The target was the heavy metal-binding domain-containing protein from Brucella, or possibly a single domain of it.

Target sequence: MLVLTTDVLPSHIKLKEIHGIVESTYAIEISAKPLLRSIFERKRNEHDDAIELLKDSARAIGEGNVIYGLRISTAAAGFSNGTFLHMTYCGTLATCEIGEPA

Starting binder sequence: SISQEEVEQLILAKIWSNPNYELEMVLPFEDELTGILFQDIKFKRKGKLQRVFIAEINGEVKVVVDNEDGSFTEYPAEDYLDWFLNLDQ

Predicted structure:
Amino acid sequence: MLVLTTDVLPSHIKLKEIHGIVESTYAIEISAKPLLRSIFERKRNEHDDAIELLKDSARAIGEGNVIYGLRISTAAAGFSNGTFLHMTYCGTLATCEIGEPA
Amino acid sequence: SISQEEVEQLILAKIWSNPNYELEMVLPFEDELTGILFQDIKFKRKGKLQRVFIAEINGEVKVVVDNEDGSFTEYPAEDYLDWFLNLDQ
Repeated sequence: MLVLTTDVLPSHIKLKEIHGIVESTYAIEISAKPLLRSIFERKRNEHDDAIELLKDSARAIGEGNVIYGLRISTAAAGFSNGTFLHMTYCGTLATCEIGEPA
Repeated sequence: SISQEEVEQLILAKIWSNPNYELEMVLPFEDELTGILFQDIKFKRKGKLQRVFIAEINGEVKVVVDNEDGSFTEYPAEDYLDWFLNLDQ
């Protein structure tokens, strides 16, 4: 599954069918994470988790090989046990023919 | 100096143009906690998963390689590009 944030597909990716919007939402606890070393480790983990949930939603549709136009929205919420970042990933699921770059 | 966008475009152009490479994800993202702008790129090279981040660190654009052992290695963007763009030629 190819995941892109671009609204326009590269010329070697031909759109064949749009299957609609796919979306995933999850919460991240952020109050205990170290700042420097953990920036890349945190982004690795957040993106891996969020993208897997998004791909699961796409697989439930049963068609498509590309998600494009990906957008991320976030909302922070404080609770007695920590601060949580709620992240929503949203994109367009499509079937594309992926060719050689021109 | 080379921008984060230019570094991303050059890396992606290599991956798209070379049959040894398969792009899996490109995700430009601003981290809400730090305000740091990242590009997160996952791809396969000869079937093996590779992952890099592009970020500006202390005023310099870096490519940060996510190593298999979970460690990270930072390179000046120009040094990484010189190496990567000549790889698998």

All structures and binding effects here were model predictions, and experiments might show something different.

The first design carried Glu24Pro + Phe53Ile, in the binder's first and third strands. The starting binder, serving as the baseline, had no reliable placement on the target, so its residues had no known partners. Against that baseline, the pair likely lost on binding. The variant could not be placed either, leaving the loss unexplained.

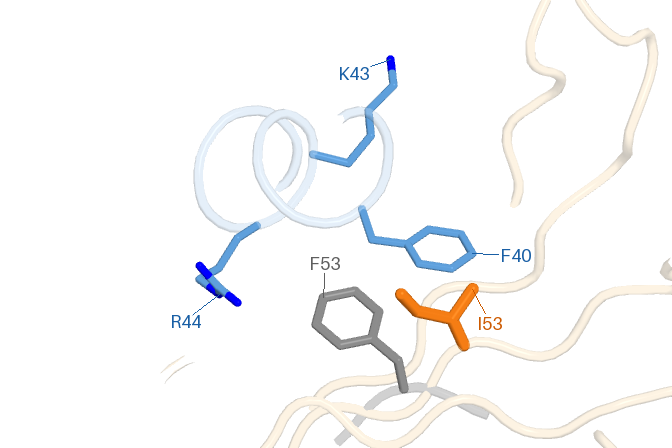
Phe53Ile with target Phe40, Lys43 and Arg44; in close-ups the old side chain is gray, the new one orange and the target's residues blue. Here and below, any dashes link polar atoms that lie close in one sampled model; the text counts only contacts that most of the models share.

Val64Ile + Asp66Val changed the binder's fourth strand, where contacts were likewise unknown. With these replacements, the target was predicted to find the binder a looser partner. The pair added bulk and removed a negative charge, but the uncertain pose could not show which mattered.

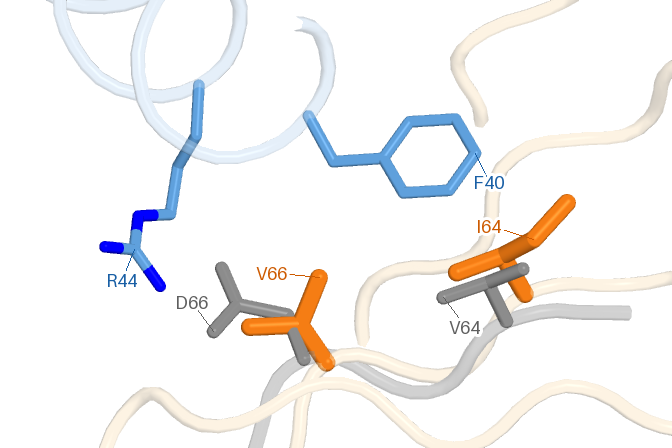
Val64Ile + Asp66Val with target Phe40 and Arg44.

Glu24Lys + Leu33Asp reversed a charge in the first strand and put an acid in the following loop, both at sites without established partners. In the model, this sequence bound the target more loosely. No dependable structure emerged to say why.

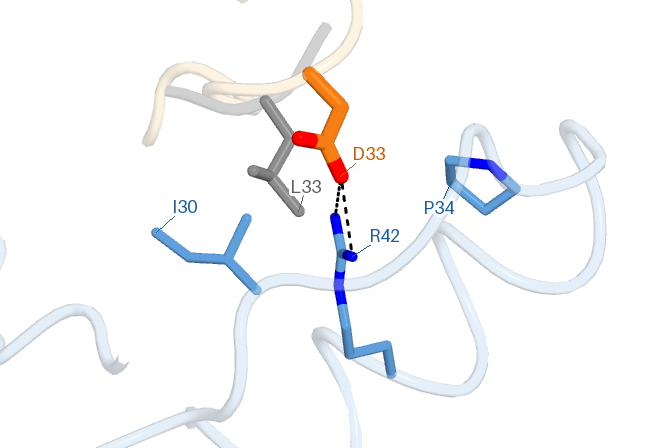
Leu33Asp with target Ile30, Pro34 and Arg42.

Trp16Leu + Gly70Tyr removed an aromatic side chain from the binder's helix and added one to its fifth strand. Neither original residue had assignable contacts. With the pair, affinity was expected to fall. The binding mode stayed unresolved, as did the cause.

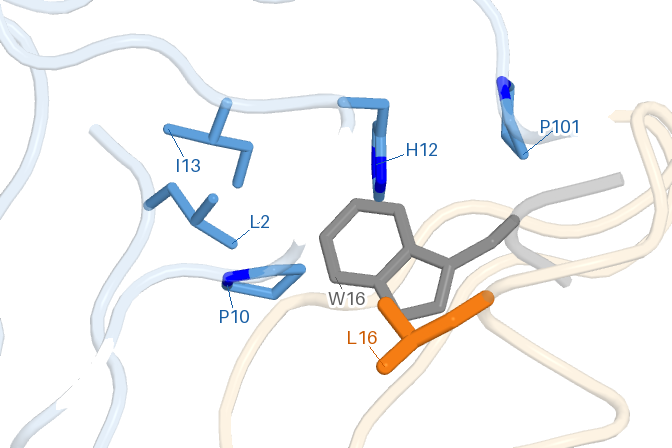
Trp16Leu with target Leu2, Pro10, His12, Ile13 and Pro101.

Leu27Lys + Phe72Leu replaced hydrophobic residues in the first and fifth strands, whose partners were also undetermined. So modified, the binder was predicted to bind less readily. Lost nonpolar surface was a possible reason, though no trustworthy pose supported it.

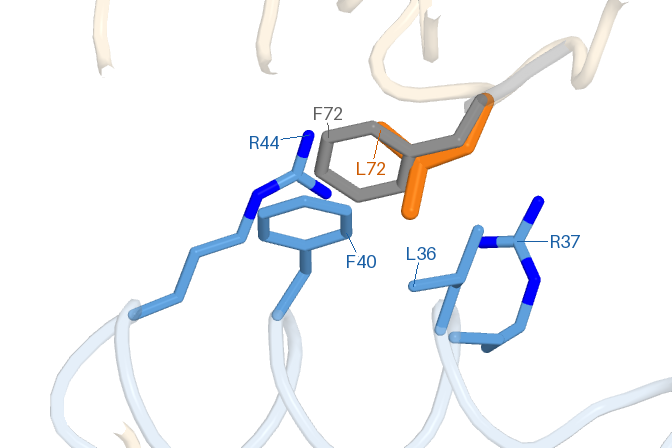
Phe72Leu with target Leu36, Arg37, Phe40 and Arg44, the old binder laid onto the new pose.

Leu33Ile + Phe53Trp kept the loop residue aliphatic and the third-strand residue aromatic, again with no known contacts to start from. Against the baseline, the pair likely tied on binding. The pose remained uncertain, and the starting sequence was retained.

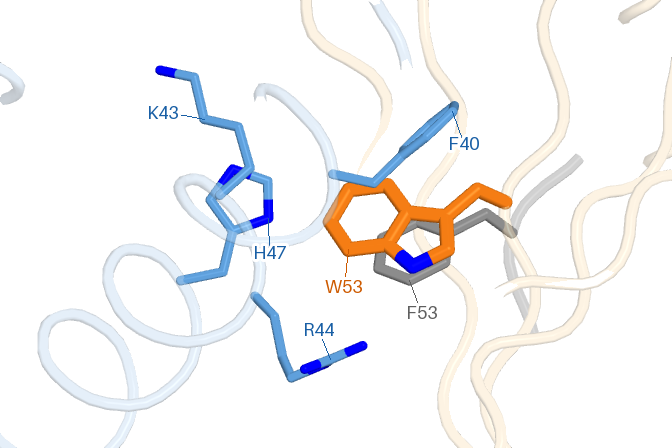
Phe53Trp with target Phe40, Lys43, Arg44 and His47.

Val26Asp + Ile36Met altered the first and second strands of the still unplaced binder. The target was predicted to find this design a tighter partner, and it became the baseline. A credible pose appeared, with binder Asp26 hydrogen-bonded backbone to backbone with target Val3, and binder Met36 grazing target Ile39. This suggested that the first strand paired with a target strand. A backbone bond does not require aspartate, however, and neither replacement could be credited alone.

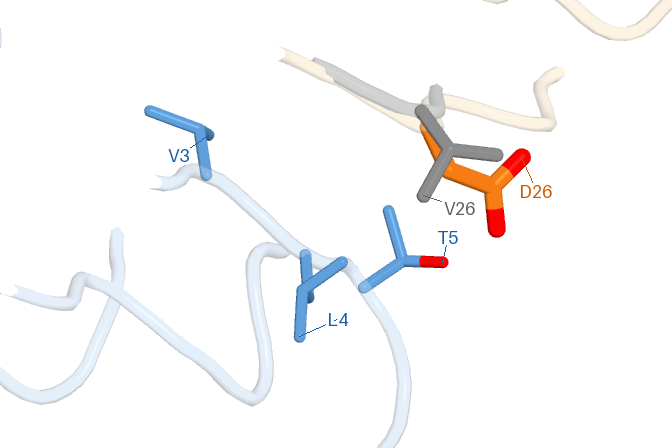
Val26Asp with target Val3, Leu4 and Thr5.

Leu33Asp was then tried by itself, on a loop leucine that lay against target Ile30 and Arg42. The resulting sequence was computed to bind more loosely, and its pose became unreliable. Although an acid might seem suited to a nearby arginine, the site probably needed nonpolar packing, which a short, charged side chain supplies poorly.

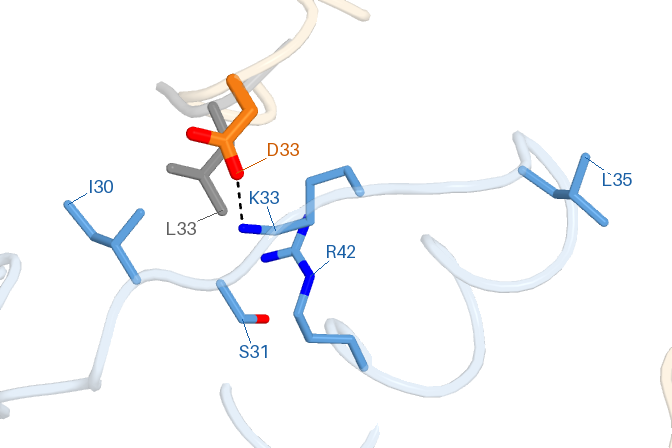
Leu33Asp with target Ile30, Ser31, Lys33, Leu35 and Arg42.

Asp31Glu + Phe53Gln came next. Binder Asp31 formed salt bridges with target Arg42 and Lys43 and packed against Ile39 and Lys43, while binder Phe53 rested on target Phe40 and Arg44. With both replaced, predicted affinity fell steeply, and the binder no longer had a clear placement. The longer acid may have misaligned the salt bridges, or polar glutamine may have been a poor substitute for the ring beside target Phe40.

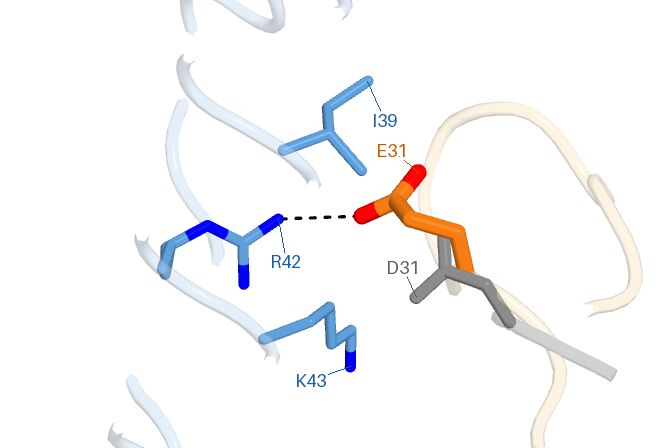
Asp31Glu with target Ile39, Arg42 and Lys43.

Phe72Met changed a fifth-strand residue that packed against target Phe40, Glu41 and Arg44. The binder was predicted to bind about as before, and the baseline kept phenylalanine. Methionine reached the same partners, suggesting that a long, flexible nonpolar chain could stand in for the ring.

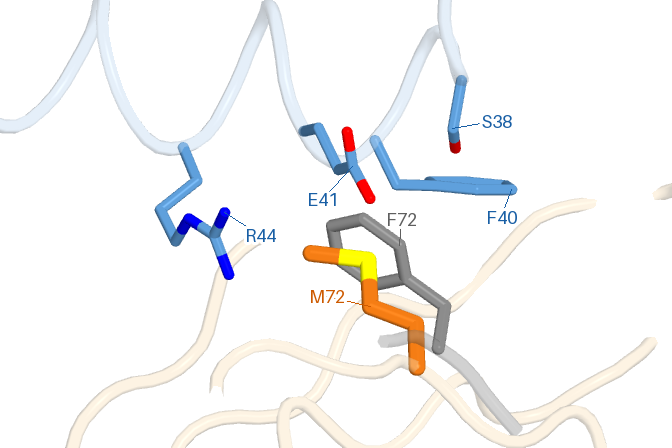
Phe72Met with target Ser38, Phe40, Glu41 and Arg44.

Met25Phe enlarged a first-strand residue lying against target Ile51. Compared with the baseline, it likely won on binding, and it was carried forward. The ring touched target Val3 as well as Ile51, plausibly filling the nonpolar space between them. Binder Leu27 traded target Ile72 for Ile51, binder Phe29 reached target Met87, and binder Arg51 gained a hydrogen bond to the backbone of target Arg44, so a broader adjustment may have contributed.

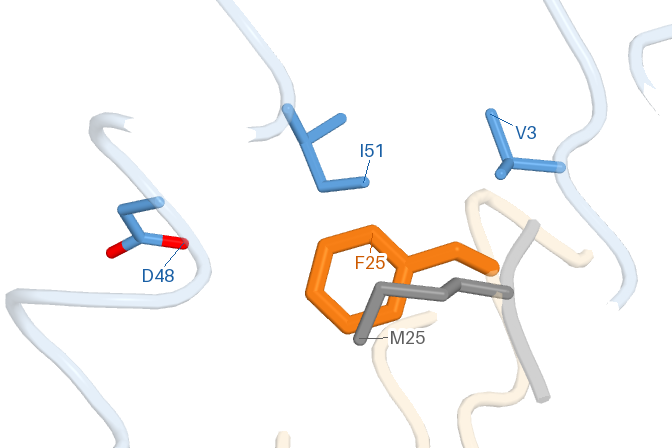
Met25Phe with target Val3, Asp48 and Ile51.

Leu33Asp + Phe72Leu combined previously tried replacements. In this baseline, binder Leu33 touched target Ile30 and Leu85, and binder Phe72 still covered target Phe40, Glu41 and Arg44. The target was predicted to find the variant a far looser partner, and no secure pose remained. Asp33 had already been unfavorable alone, so the share due to Leu72 was unclear.

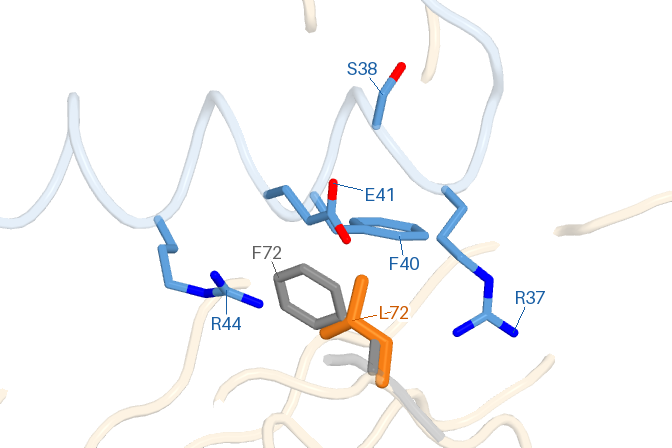
Phe72Leu with target Arg37, Ser38, Phe40, Glu41 and Arg44.

Arg51Lys + Phe72Ser changed that same phenylalanine along with a third-strand arginine. Binder Arg51 lay along target Arg44, hydrogen-bonded to its backbone, and formed a salt bridge with target Asp48. This sequence was modelled as binding much more loosely, with no dependable placement. Lysine kept the charge but lacked arginine's broad hydrogen-bonding head, while serine offered little packing surface. Either could have weakened the hold around target Arg44.

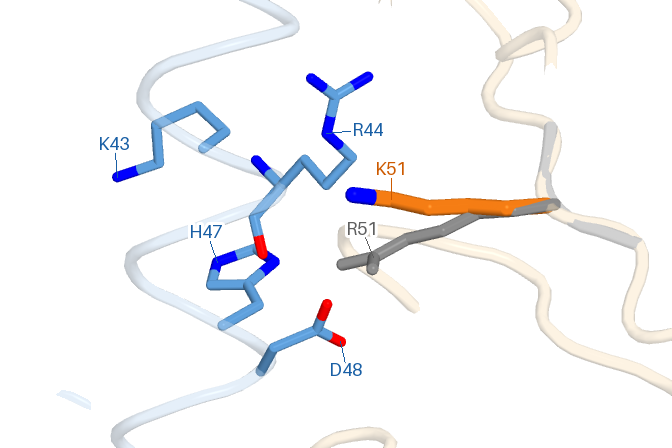
Arg51Lys with target Lys43, Arg44, His47 and Asp48, the variant laid onto the earlier design's pose.

Leu10Lys + Phe38Met replaced residues in the helix and second strand, neither of which touched the target consistently. With the pair, predicted affinity rose, and both entered the baseline. Binder Lys10 stayed clear of the target, whereas Met38 settled against target Ile39 and Phe40, and Phe53 reached target Lys43. Methionine's flexibility may have let it fit this nonpolar patch, though it was not tested alone. The gain came despite binder Phe29 leaving target Ile72 and Met87, and binder Glu32 losing its hydrogen bond to target Thr74 and nearing the like-charged Glu46.

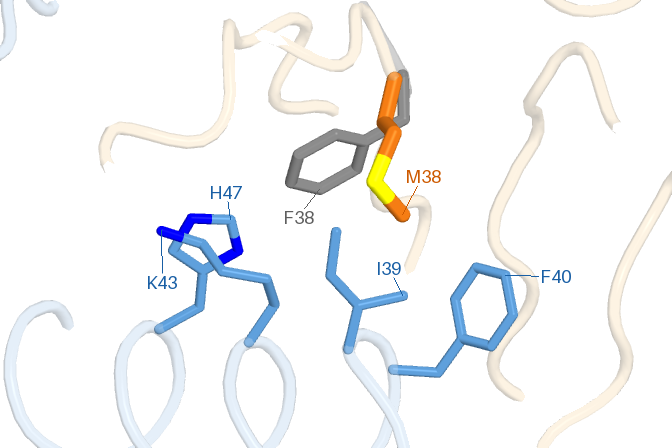
Phe38Met with target Ile39, Phe40, Lys43 and His47.

Arg51Phe + Glu74Arg altered the binder arginine that engaged target Arg44 and Asp48, and a fifth-strand glutamate that only brushed target Phe40. The binder was then predicted to bind far less readily, and its pose became indeterminate. Phenylalanine could supply neither the salt bridge nor the side-chain hydrogen bond, a plausible cause, although the charge reversal at binder position 74 could also have hurt.

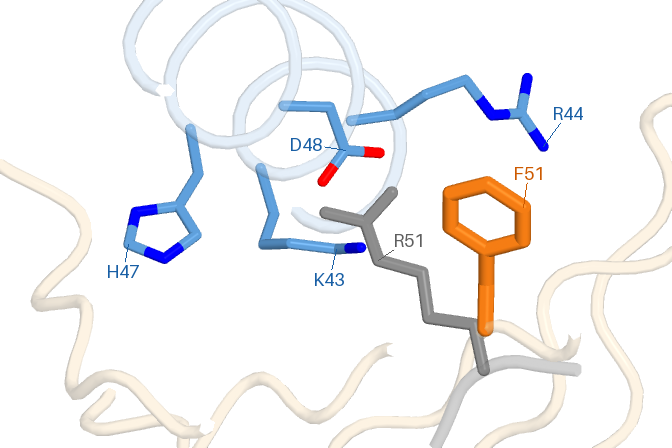
Arg51Phe with target Lys43, Arg44, His47 and Asp48.

Glu24Asn + Glu74Gly removed negative charge from the binder. Glu24 paired through its backbone with target Val3, and Glu74 lightly touched target Phe40. Against the baseline, this design likely lost on binding. Asn24 kept the backbone bond, Gly74 made no lasting contact, and binder Thr34 took over from Met36 at target Ile39. These small shifts did not clearly explain the decline.

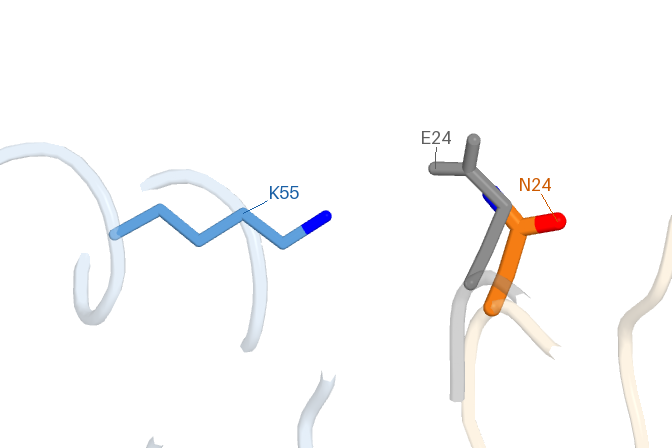
Glu24Asn with target Lys55.

Met38Phe + Phe72Leu changed binder residues that shared target Phe40, with Met38 also touching Ile39 and Phe72 also touching Glu41 and Arg44. The target was predicted to find this a much looser partner. Binder Phe38 instead met target Lys43 and His47, while Leu72 lay on target Arg37 and Phe40. Binder Glu32 regained its hydrogen bond to target Thr74 but lost its salt bridge to Lys43, and binder Leu33 left target Arg42. Together, the replacements seemed to have shifted the binder into a poorer fit along the target helix.

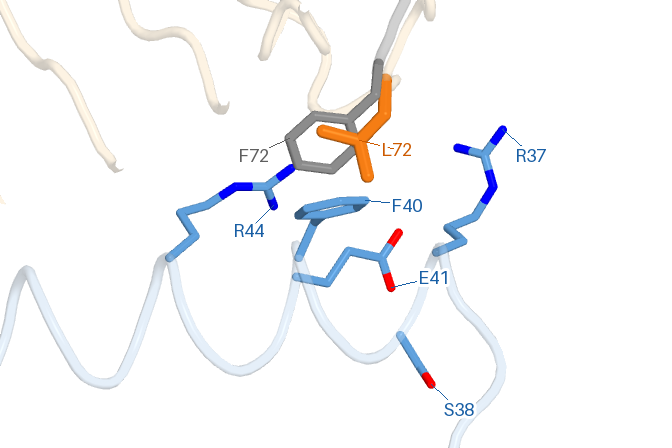
Phe72Leu with target Arg37, Ser38, Phe40, Glu41 and Arg44.

Phe25Met + Pro28Ile altered the first strand, where Phe25 packed against target Val3 and Ile51, and Pro28 against target Thr5. In the model, this sequence bound more tightly, making it the baseline. Binder Met25 only skimmed target Leu2, Val3 and Ile51, but Ile28 made a backbone hydrogen bond to target Thr5, and Asp26 gained one too. Binder Leu27 moved from target Ile51 to Thr5, and binder Arg51 lost its bond to the backbone of target Arg44. Proline lacks a backbone NH, so removing it probably let the strand pairing extend. Since phenylalanine had earlier outperformed methionine at position 25, Pro28Ile was the likelier source of the gain, though it was never isolated.

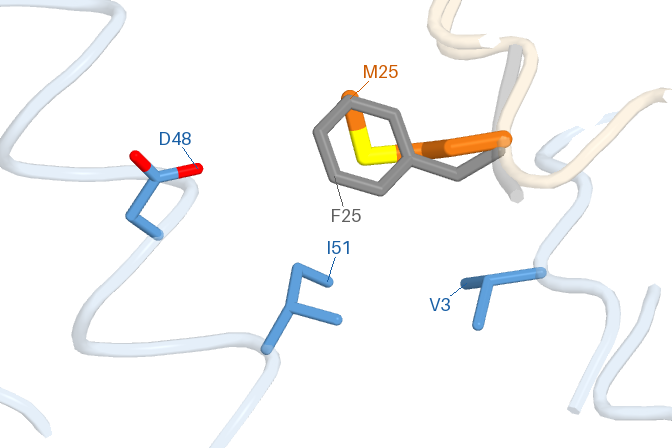
Phe25Met with target Val3, Asp48 and Ile51.

That design was the best overall, with a confidently modelled interface and far better predicted binding than the start. It retained Leu10Lys + Val26Asp + Pro28Ile + Ile36Met + Phe38Met, with position 25 back at methionine.

Final binder sequence: SISQEEVEQKILAKIWSNPNYELEMDLIFEDELTGMLMQDIKFKRKGKLQRVFIAEINGEVKVVVDNEDGSFTEYPAEDYLDWFLNLDQ

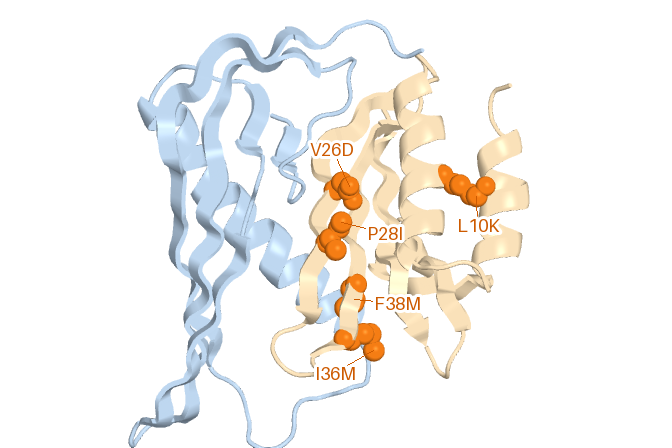
The whole final complex, with the target pale blue, the binder pale orange and the side chains that differ from the start as orange spheres.

The predictions favored a binder that paired a strand with the target's N-terminal segment and laid its sheet against the helix around target Phe40. Binder positions 24, 26 and 28 supplied backbone bonds to target Val3 and Thr5, apparently best without proline at 28, while Trp16 rested on target Pro10 and His12. Around target Phe40, the preferred side chains were nonpolar: methionine at binder position 38, phenylalanine at 53, and phenylalanine or methionine at 72, supported by Ile57 and Val64. Complementary charges bordered this patch, with binder Asp31 and Glu32 facing target Arg42 and Lys43, binder Asp66 facing target Arg44, and binder Lys42 and Arg51 facing target Asp48.

The clearest thing to avoid was aspartate in place of the binder's nonpolar Leu33. On the weaker evidence of paired replacements, the predictions also disfavored lengthening Asp31, replacing Arg51, Glu24 or Glu74, putting isoleucine or glutamine at 53, and putting leucine or serine at 72.